Nanobody design against a STAS domain-containing protein

Target sequence: MVQYLNQQLVVSGKIDFENAEQQYQAGLAIIKKQQSFPLVVDLTELEHGSTLALAVLVQWLRETPKNTGLHFKNVPEKMLKIIQACHLQDDLQMI

Starting nanobody (VHH): QVQLVESGGGSVQAGGSLRLSCAASGNTSSIIVIGWFRQGPGKEREGVASINFLIDRIYYTDSVKGRFTISQDNAKNTIYLQMNSLKPEDTAMYFCAGIGKGELESLEEDFFSYWGRGTQVTVSS

Predicted complex (target, then binder):
Amino acid sequence: MVQYLNQQLVVSGKIDFENAEQQYQAGLAIIKKQQSFPLVVDLTELEHGSTLALAVLVQWLRETPKNTGLHFKNVPEKMLKIIQACHLQDDLQMI
Amino acid sequence: QVQLVESGGGSVQAGGSLRLSCAASGNTSSIIVIGWFRQGPGKEREGVASINFLIDRIYYTDSVKGRFTISQDNAKNTIYLQMNSLKPEDTAMYFCAGIGKGELESLEEDFFSYWGRGTQVTVSS
Repeated sequence: MVQYLNQQLVVSGKIDFENAEQQYQAGLAIIKKQQSFPLVVDLTELEHGSTLALAVLVQWLRETPKNTGLHFKNVPEKMLKIIQACHLQDDLQMI
Repeated sequence: QVQLVESGGGSVQAGGSLRLSCAASGNTSSIIVIGWFRQGPGKEREGVASINFLIDRIYYTDSVKGRFTISQDNAKNTIYLQMNSLKPEDTAMYFCAGIGKGELESLEEDFFSYWGRGTQVTVSS
């Protein structure tokens, strides 16, 4: 589930092949309403990292100015390992 | 599923060049990374170079920077590794490997899910 709470994009639950497009569009709608960047993306309640979930996060990032408008908070341990394997550490601002 | 096939290996003298190819077939739109790995005699397998299609990022390990170059031919679904200024320590079996989009925890534990069979590169003094 993707929500706008406390001026942050909050991701909860899992991202799977059945919901990935819907979750992407929900987050994109929030991003499109932003008047300024960066927008914090809170991953505390993301149930587990996956390469599909990473693809959604990066697709959101690419919709921001210069691919720099998202800061990712509380990235899950498995997602950190996937980011490392994909060599995206310098492309994803983690806080 | 995806299949990866390497080619272009062989023997060269130090200072020589080789170009490796990694041809992808099957559900190639699901691939987010193609990487090159190598395993030398008695050594562990190591990453050499990769391309990330999500944000068009190319990575090289320090020992090959400036000598190796990734390029691609999207019309042929092929990734190339141009290896210049080859050294004896570059002797290894070279593999191309791929990360696909996945949702299952068991698949998440195996980040590179697709592997070619490898092509031998031998660099003599």

The site on this STAS domain spans a helical stretch from target T51 to R62, another from K78 to C86, and nearby loops carrying F17, H87, L88 and D91. In the starting binder, CDR1 touches target T51 and C86, CDR2 lies against V58, R62, H87 and D91, and CDR3 reaches from F17 to K81. Residues are numbered sequentially along each chain, not by an antibody scheme.

All structures and binding effects here come from computation, not measurement. Each step makes replacements in the binder and compares the variant with the parent sequence, the best design up to that point.

Step 1. With Y59F+S106P, the predicted association with the target improves. In CDR3, S106 has no steady contact, whereas P106 packs against target K78 and I82 and hydrogen-bonds to K78 through its backbone. In CDR2, F59 rests on target H87 just as tyrosine does, while binder I99 loses its packing on target A85. The new contacts suggest position 106 as the contributor, though it is not isolated. Both replacements enter the parent sequence.

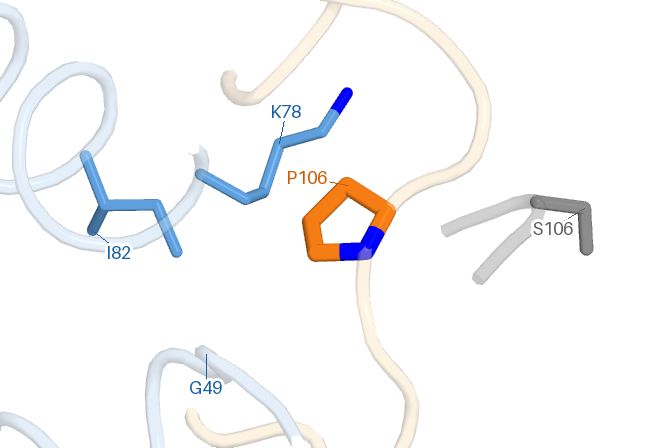
S106P beside target G49, K78 and I82, with the old binder laid onto the new pose, the old side chain gray, the new one orange and target residues blue. Only one of the repeated predictions is pictured each time, with dashes for its possible hydrogen bonds; the text goes by what most predictions agree on, which may be fewer bonds.

Step 2. The computed verdict on N52D+I99F is strongly detrimental. In the parent, N52 of CDR2 packs on target L88, and I99 of CDR3 grazes target T51, A85 and C86. The variant has no reliable pose, so its contacts are unknown. A charge beside a leucine may be costly, or the phenyl ring may not fit. The parent stays.

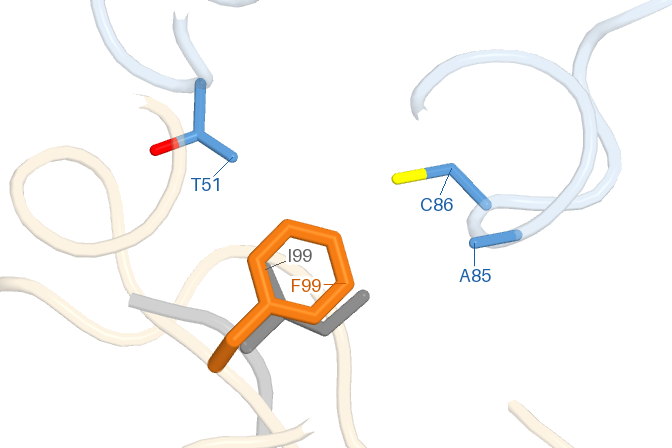
I99F near target T51, A85 and C86, with the variant laid onto the parent's pose.

Step 3. E103S+F111N against the parent, in predicted binding: a large advantage to the parent. Both positions are in CDR3. E103 packs on target D16 and F17 and hydrogen-bonds to the F17 backbone, while F111 covers target K78, K81, I82 and A85. The variant cannot be placed with confidence. Serine may be too short to reach F17, and asparagine is probably a poor match for the nonpolar surface of I82 and A85. Neither is kept.

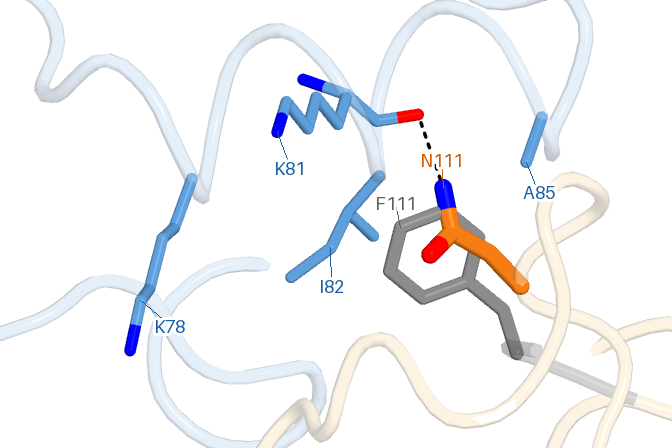
F111N with target K78, K81, I82 and A85.

Step 4. With L54S+D56G, the modelled association deteriorates sharply. In the parent's CDR2, L54 packs on target A55 and V58 and makes a backbone hydrogen bond to target R62, which also forms a salt bridge with binder D56. No dependable pose emerges for the variant. Removing a hydrophobic side chain and a charge partner together plausibly unseats the loop, and the pair is dropped.

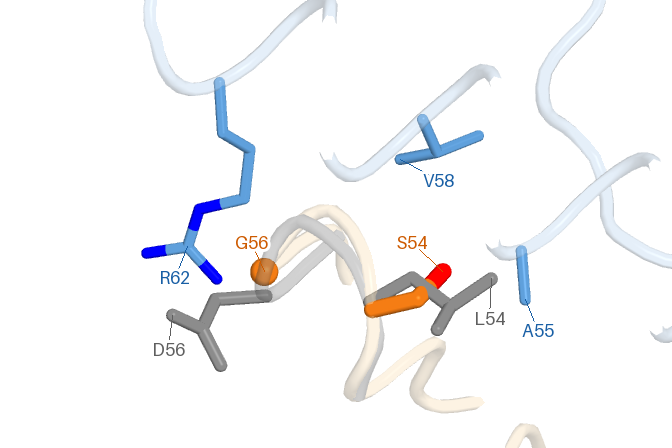
L54S and D56G near target A55, V58 and R62, with the variant laid onto the parent's pose.

Step 5. F59Y+E108G is predicted to be beneficial. The restored Y59 packs on target H87 as phenylalanine does. In CDR3, E108 only brushes target K78, but G108 forms a backbone hydrogen bond to it. Glycine may let the loop bend into a better position for that bond, although the returning tyrosine hydroxyl could also contribute. The variant becomes the parent sequence.

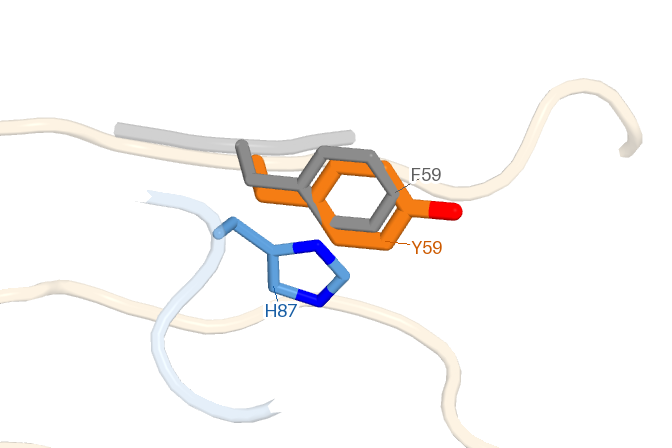
F59Y against target H87.

Step 6. V33H+K101L against the parent: the predicted advantage goes to the variant. H33 in CDR1 keeps valine's packing on target C86. In CDR3, K101 lies on target L52 and A55, while L101 lies on F17 and L52, a hydrophobic pair that should suit an uncharged aliphatic side chain. Elsewhere, binder R57 gains packing on target L88, while binder N52 and G102 lose hydrogen bonds to target C86 and S50, respectively. Credit cannot be divided between the replacements, and both are carried forward.

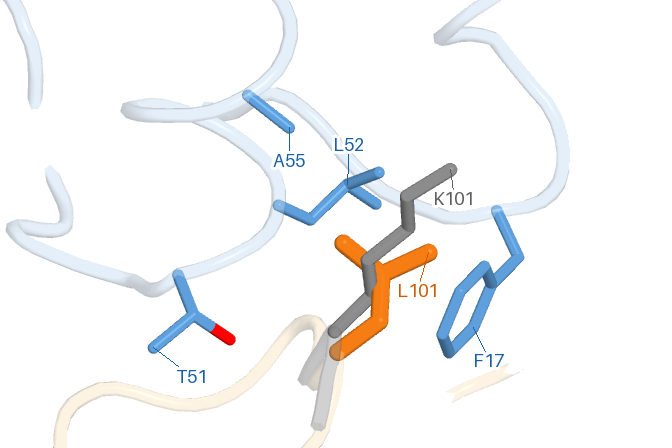
K101L among target F17, T51, L52 and A55.

Step 7. With N52R+I55T, the association is predicted to weaken greatly. In CDR2, R52 trades packing on target L88 for packing and a salt bridge with D91. T55 still touches target D91 and adds a backbone hydrogen bond to N67, but lacks isoleucine's contacts with V58 and R62. The binder also adopts a different pose, so the new polar contacts may simply belong to a poorer arrangement. The parent is retained.

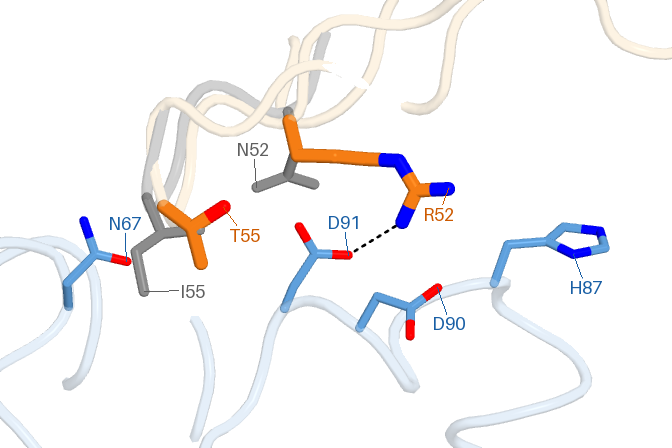
I55T and N52R near target N67, H87, D90 and D91, with the old binder laid onto the new pose.

Step 8. The computed verdict on L104Y+E109D is inconsequential. Position 104 in CDR3 hardly meets target S50 as either residue. D109 keeps glutamate's packing on target K81 and adds salt bridges to K78 and K81, and binder E105 gains contact with target H48. Salt bridges to flexible surface lysines may yield little because water competes for them. The parent is unchanged.

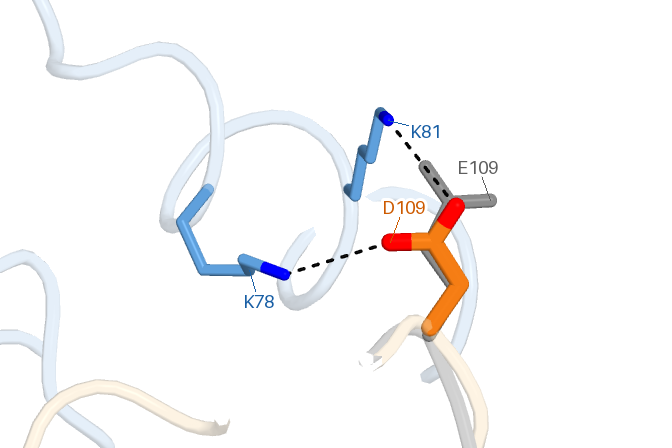
E109D with target K78 and K81.

Step 9. E109G+F112S against the parent: predicted binding strongly favors the parent. G109 loses the packing on target K81, and S112 loses phenylalanine's slight touch on target A85. The effects reach CDR2, where I55 moves from target V58 and R62 toward L88, R57 leaves L88, and N52 regains its bond to the target C86 backbone. Such distant changes suggest that the replaced residues, perhaps chiefly the bulky F112, support the shape of CDR3 and so the seating of the binder. Neither is kept.

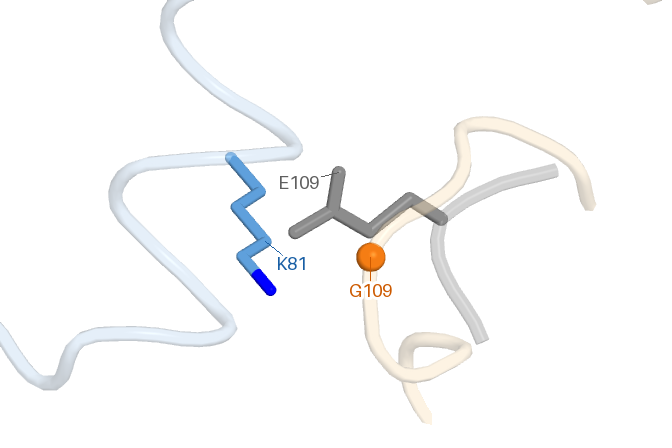
E109G beside target K81.

Step 10. With I32N+S50T, the modelled association falls off steeply. In the parent, I32 of CDR1 packs on target T51, and the binder's own S50, in CDR2, lightly touches target H87. The variant yields no trustworthy pose. Asparagine may spoil a nonpolar contact, or threonine's extra methyl may crowd its surroundings. The parent stands.

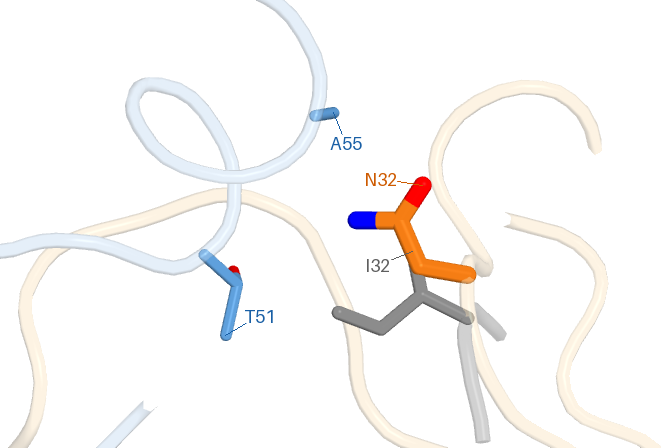
I32N near target T51 and A55.

Step 11. P106S+F111P is predicted to be inconsequential. S106 loses proline's packing on target K78 and I82 but keeps the backbone hydrogen bond to K78, so in this context the bond does not need proline. P111 gives up target K78 and K81 yet still covers I82 and A85, and binder E105 gains packing on target H48 and G49. Covering I82 and A85 may be the main job of position 111, or the gains may offset the losses. The parent stays.

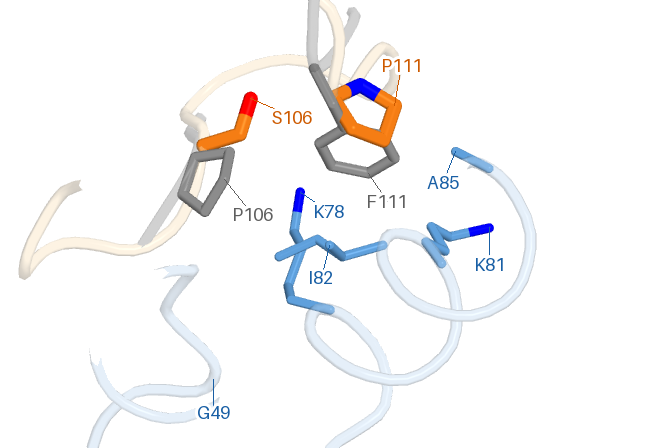
F111P and P106S with target G49, K78, K81, I82 and A85.

Step 12. L101N+F112H against the parent, in computed binding: the parent is far ahead. N101 packs on target L52 and hydrogen-bonds to its backbone, but loses F17. H112 has no steady contact, and binder I99 picks up target A85. CDR2 rearranges as in step 9, with I55 leaving target V58 and R62. Both variants replace F112, which strengthens the case for its structural role, although lost packing on target F17 may also matter. The pair is discarded.

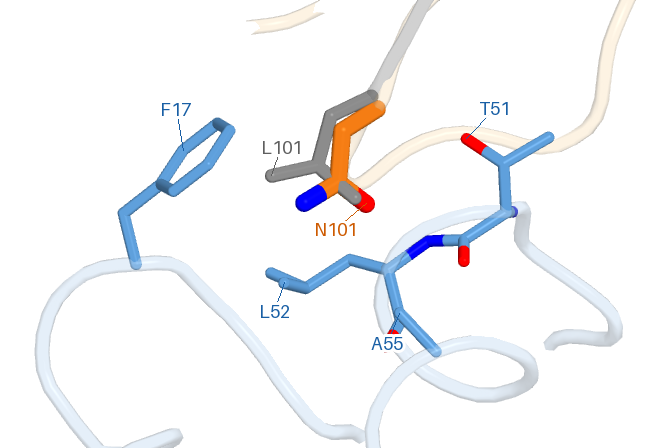
L101N among target F17, T51, L52 and A55.

Step 13. With G100Q+E109A, the predicted association holds about level. Q100 in CDR3 keeps the backbone hydrogen bond to target T51, and its side chain adds no contact. A109 loses the packing on target K81 at no evident cost. That contact thus looks dispensable, which points to F112S, or to glycine's flexibility at 109, as the trouble in step 9. The parent is retained.

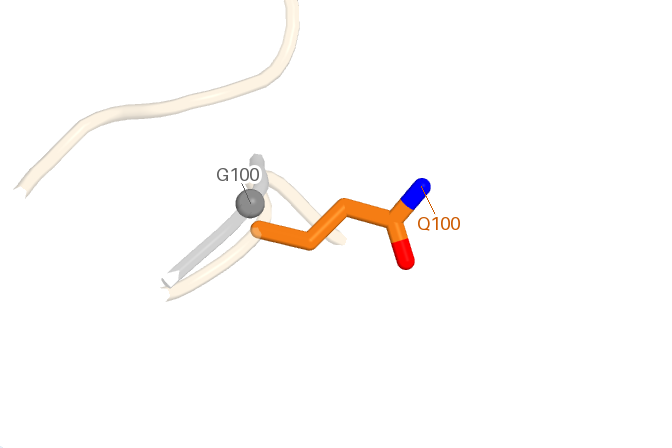
G100Q, with no target residue close enough to be drawn.

Step 14. The modelled verdict on G102S+F111P is neutral. S102 in CDR3 preserves glycine's backbone hydrogen bonds to target T51 and L52. P111 again covers only target I82 and A85, and binder E105 again gains target H48 and G49, while P106 and E109 lose their packing on target K78 and K81. Packing on these lysines appears negotiable while the backbone bonds and the nonpolar cover remain. Nothing is carried forward.

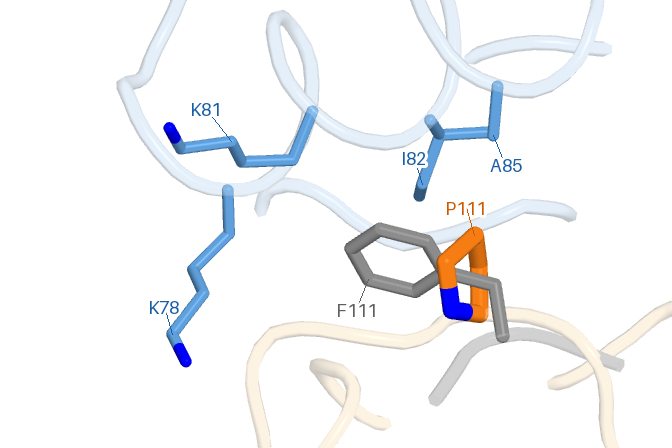
F111P with target K78, K81, I82 and A85.

Step 15. L54I+G100F against the parent: a large predicted advantage to the parent. Binder I54 keeps the packing on target A55 and V58 and the backbone bond to R62, and F100 keeps the backbone bond to target T51. The contacts do not explain the loss. Since position 100 accepts glutamine, strain from the aromatic ring or from isoleucine's branching at 54 is a possible cause. The parent stands.

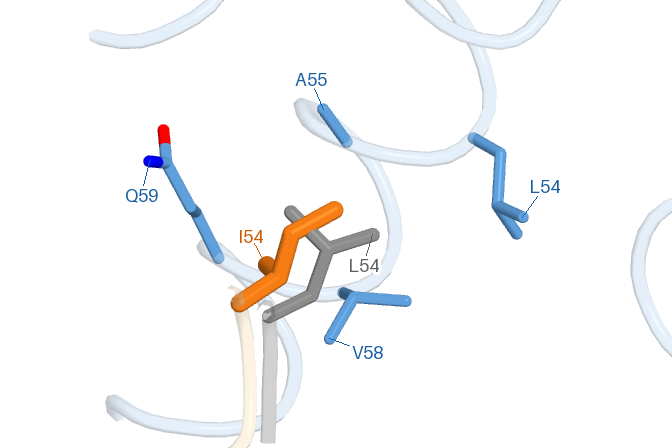
Binder L54I near target L54, A55, V58 and Q59.

Step 16. With G102S+E103Q, the association is predicted to stay about the same. S102 again keeps its backbone bonds to target T51 and L52. Q103 retains the packing on target D16 and F17 and the bond to the F17 backbone, while removing a negative charge close to D16. That relief brings no evident gain, suggesting that reach and hydrogen bonding matter more here than charge. The parent is unchanged.

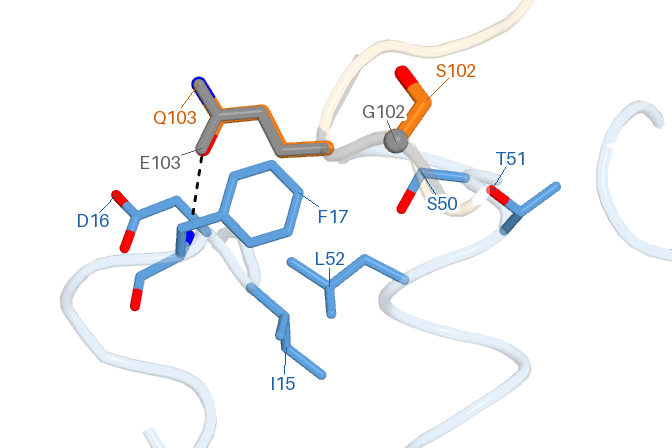
E103Q and G102S with target I15, D16, F17, S50, T51 and L52.

Step 17. L104R+E105R is computed to be highly detrimental. In the parent's CDR3, L104 only skims target S50, while E105 hydrogen-bonds to the target G49 backbone and packs on K78. The variant has no reliable pose. Position 104 accepts tyrosine, so suspicion falls on the charge reversal beside target K78, though an arginine at 104 may also be at fault. Neither is kept.

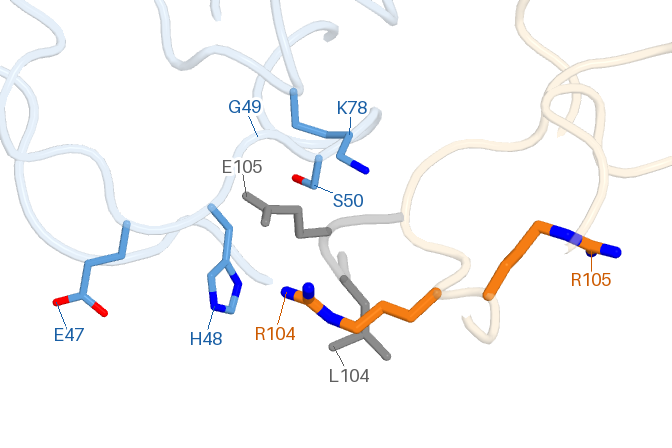
E105R and L104R near target E47, H48, G49, S50 and K78, with the variant laid onto the parent's pose.

Step 18. L101Y+F111N against the parent: the prediction heavily favors the parent. Y101 packs on target L52 and A55 but leaves F17, and N111 makes only glancing contact with target K81 and A85, uncovering I82. Binder E105 and P106 lose their hydrogen bonds to target G49 and K78, and binder R57 loses target L88. Weakening both hydrophobic contacts plausibly loosens CDR3 as a whole. The parent stays.

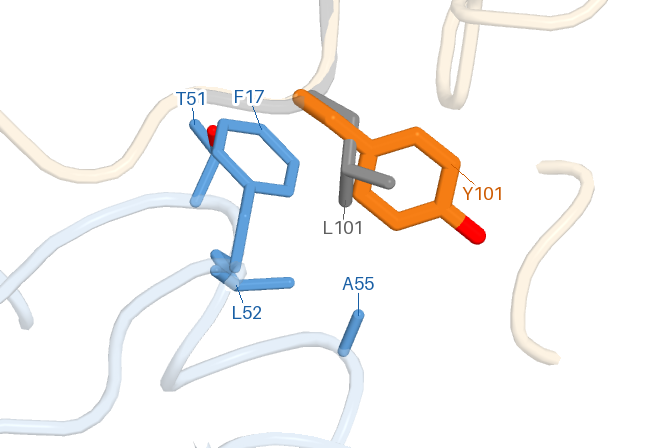
L101Y among target F17, T51, L52 and A55.

The best design overall is the parent sequence from step 6, which carries V33H+K101L+S106P+E108G and has tyrosine restored at 59. It is predicted to bind far better than the starting nanobody, with a confidently modelled interface.

Final sequence: QVQLVESGGGSVQAGGSLRLSCAASGNTSSIIHIGWFRQGPGKEREGVASINFLIDRIYYTDSVKGRFTISQDNAKNTIYLQMNSLKPEDTAMYFCAGIGLGELEPLGEDFFSYWGRGTQVTVSS

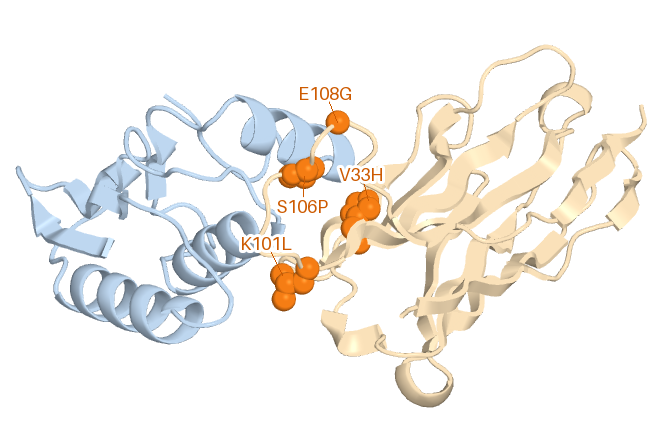
The whole final complex, with the target pale blue, the binder pale orange and the side chains that differ from the start shown as orange spheres.

The predictions favor a binder whose CDR3 combines hydrophobic cover with backbone hydrogen bonds, though every step pairs two replacements, so single-position preferences remain inferences. Target F17 and L52 suit leucine at binder 101, and target I82 and A85 suit a nonpolar residue at 111, either phenylalanine or proline. The backbone at binder 100 and 102 holds target T51 and L52, and at 106 and 108 it holds K78, with proline and glycine at the latter positions in the best design. Position 103 suits a long polar side chain, glutamate or glutamine, reaching the target F17 backbone, and glutamate at 105 suits its place beside target K78.

In the other loops, the predictions favor binder I32 on target T51, H33 on C86, N52 on L88 and an aromatic residue at 59 on H87. Binder L54 and I55 supply aliphatic packing on target V58, flanked by salt bridges from binder D56 to target R62 and from binder R57 to target D91.

The predictions argue against small polar residues at binder 32, 54, 55, 101 and 111, a charge at 52, aromatic rings at 99 to 101, arginines at 104 and 105, and the loss of F112, however slight its contact with the target. Extra salt bridges to target K78 and K81 bring no predicted gain, and the favored designs keep the nonpolar patches covered and the loop backbone bonded to the target.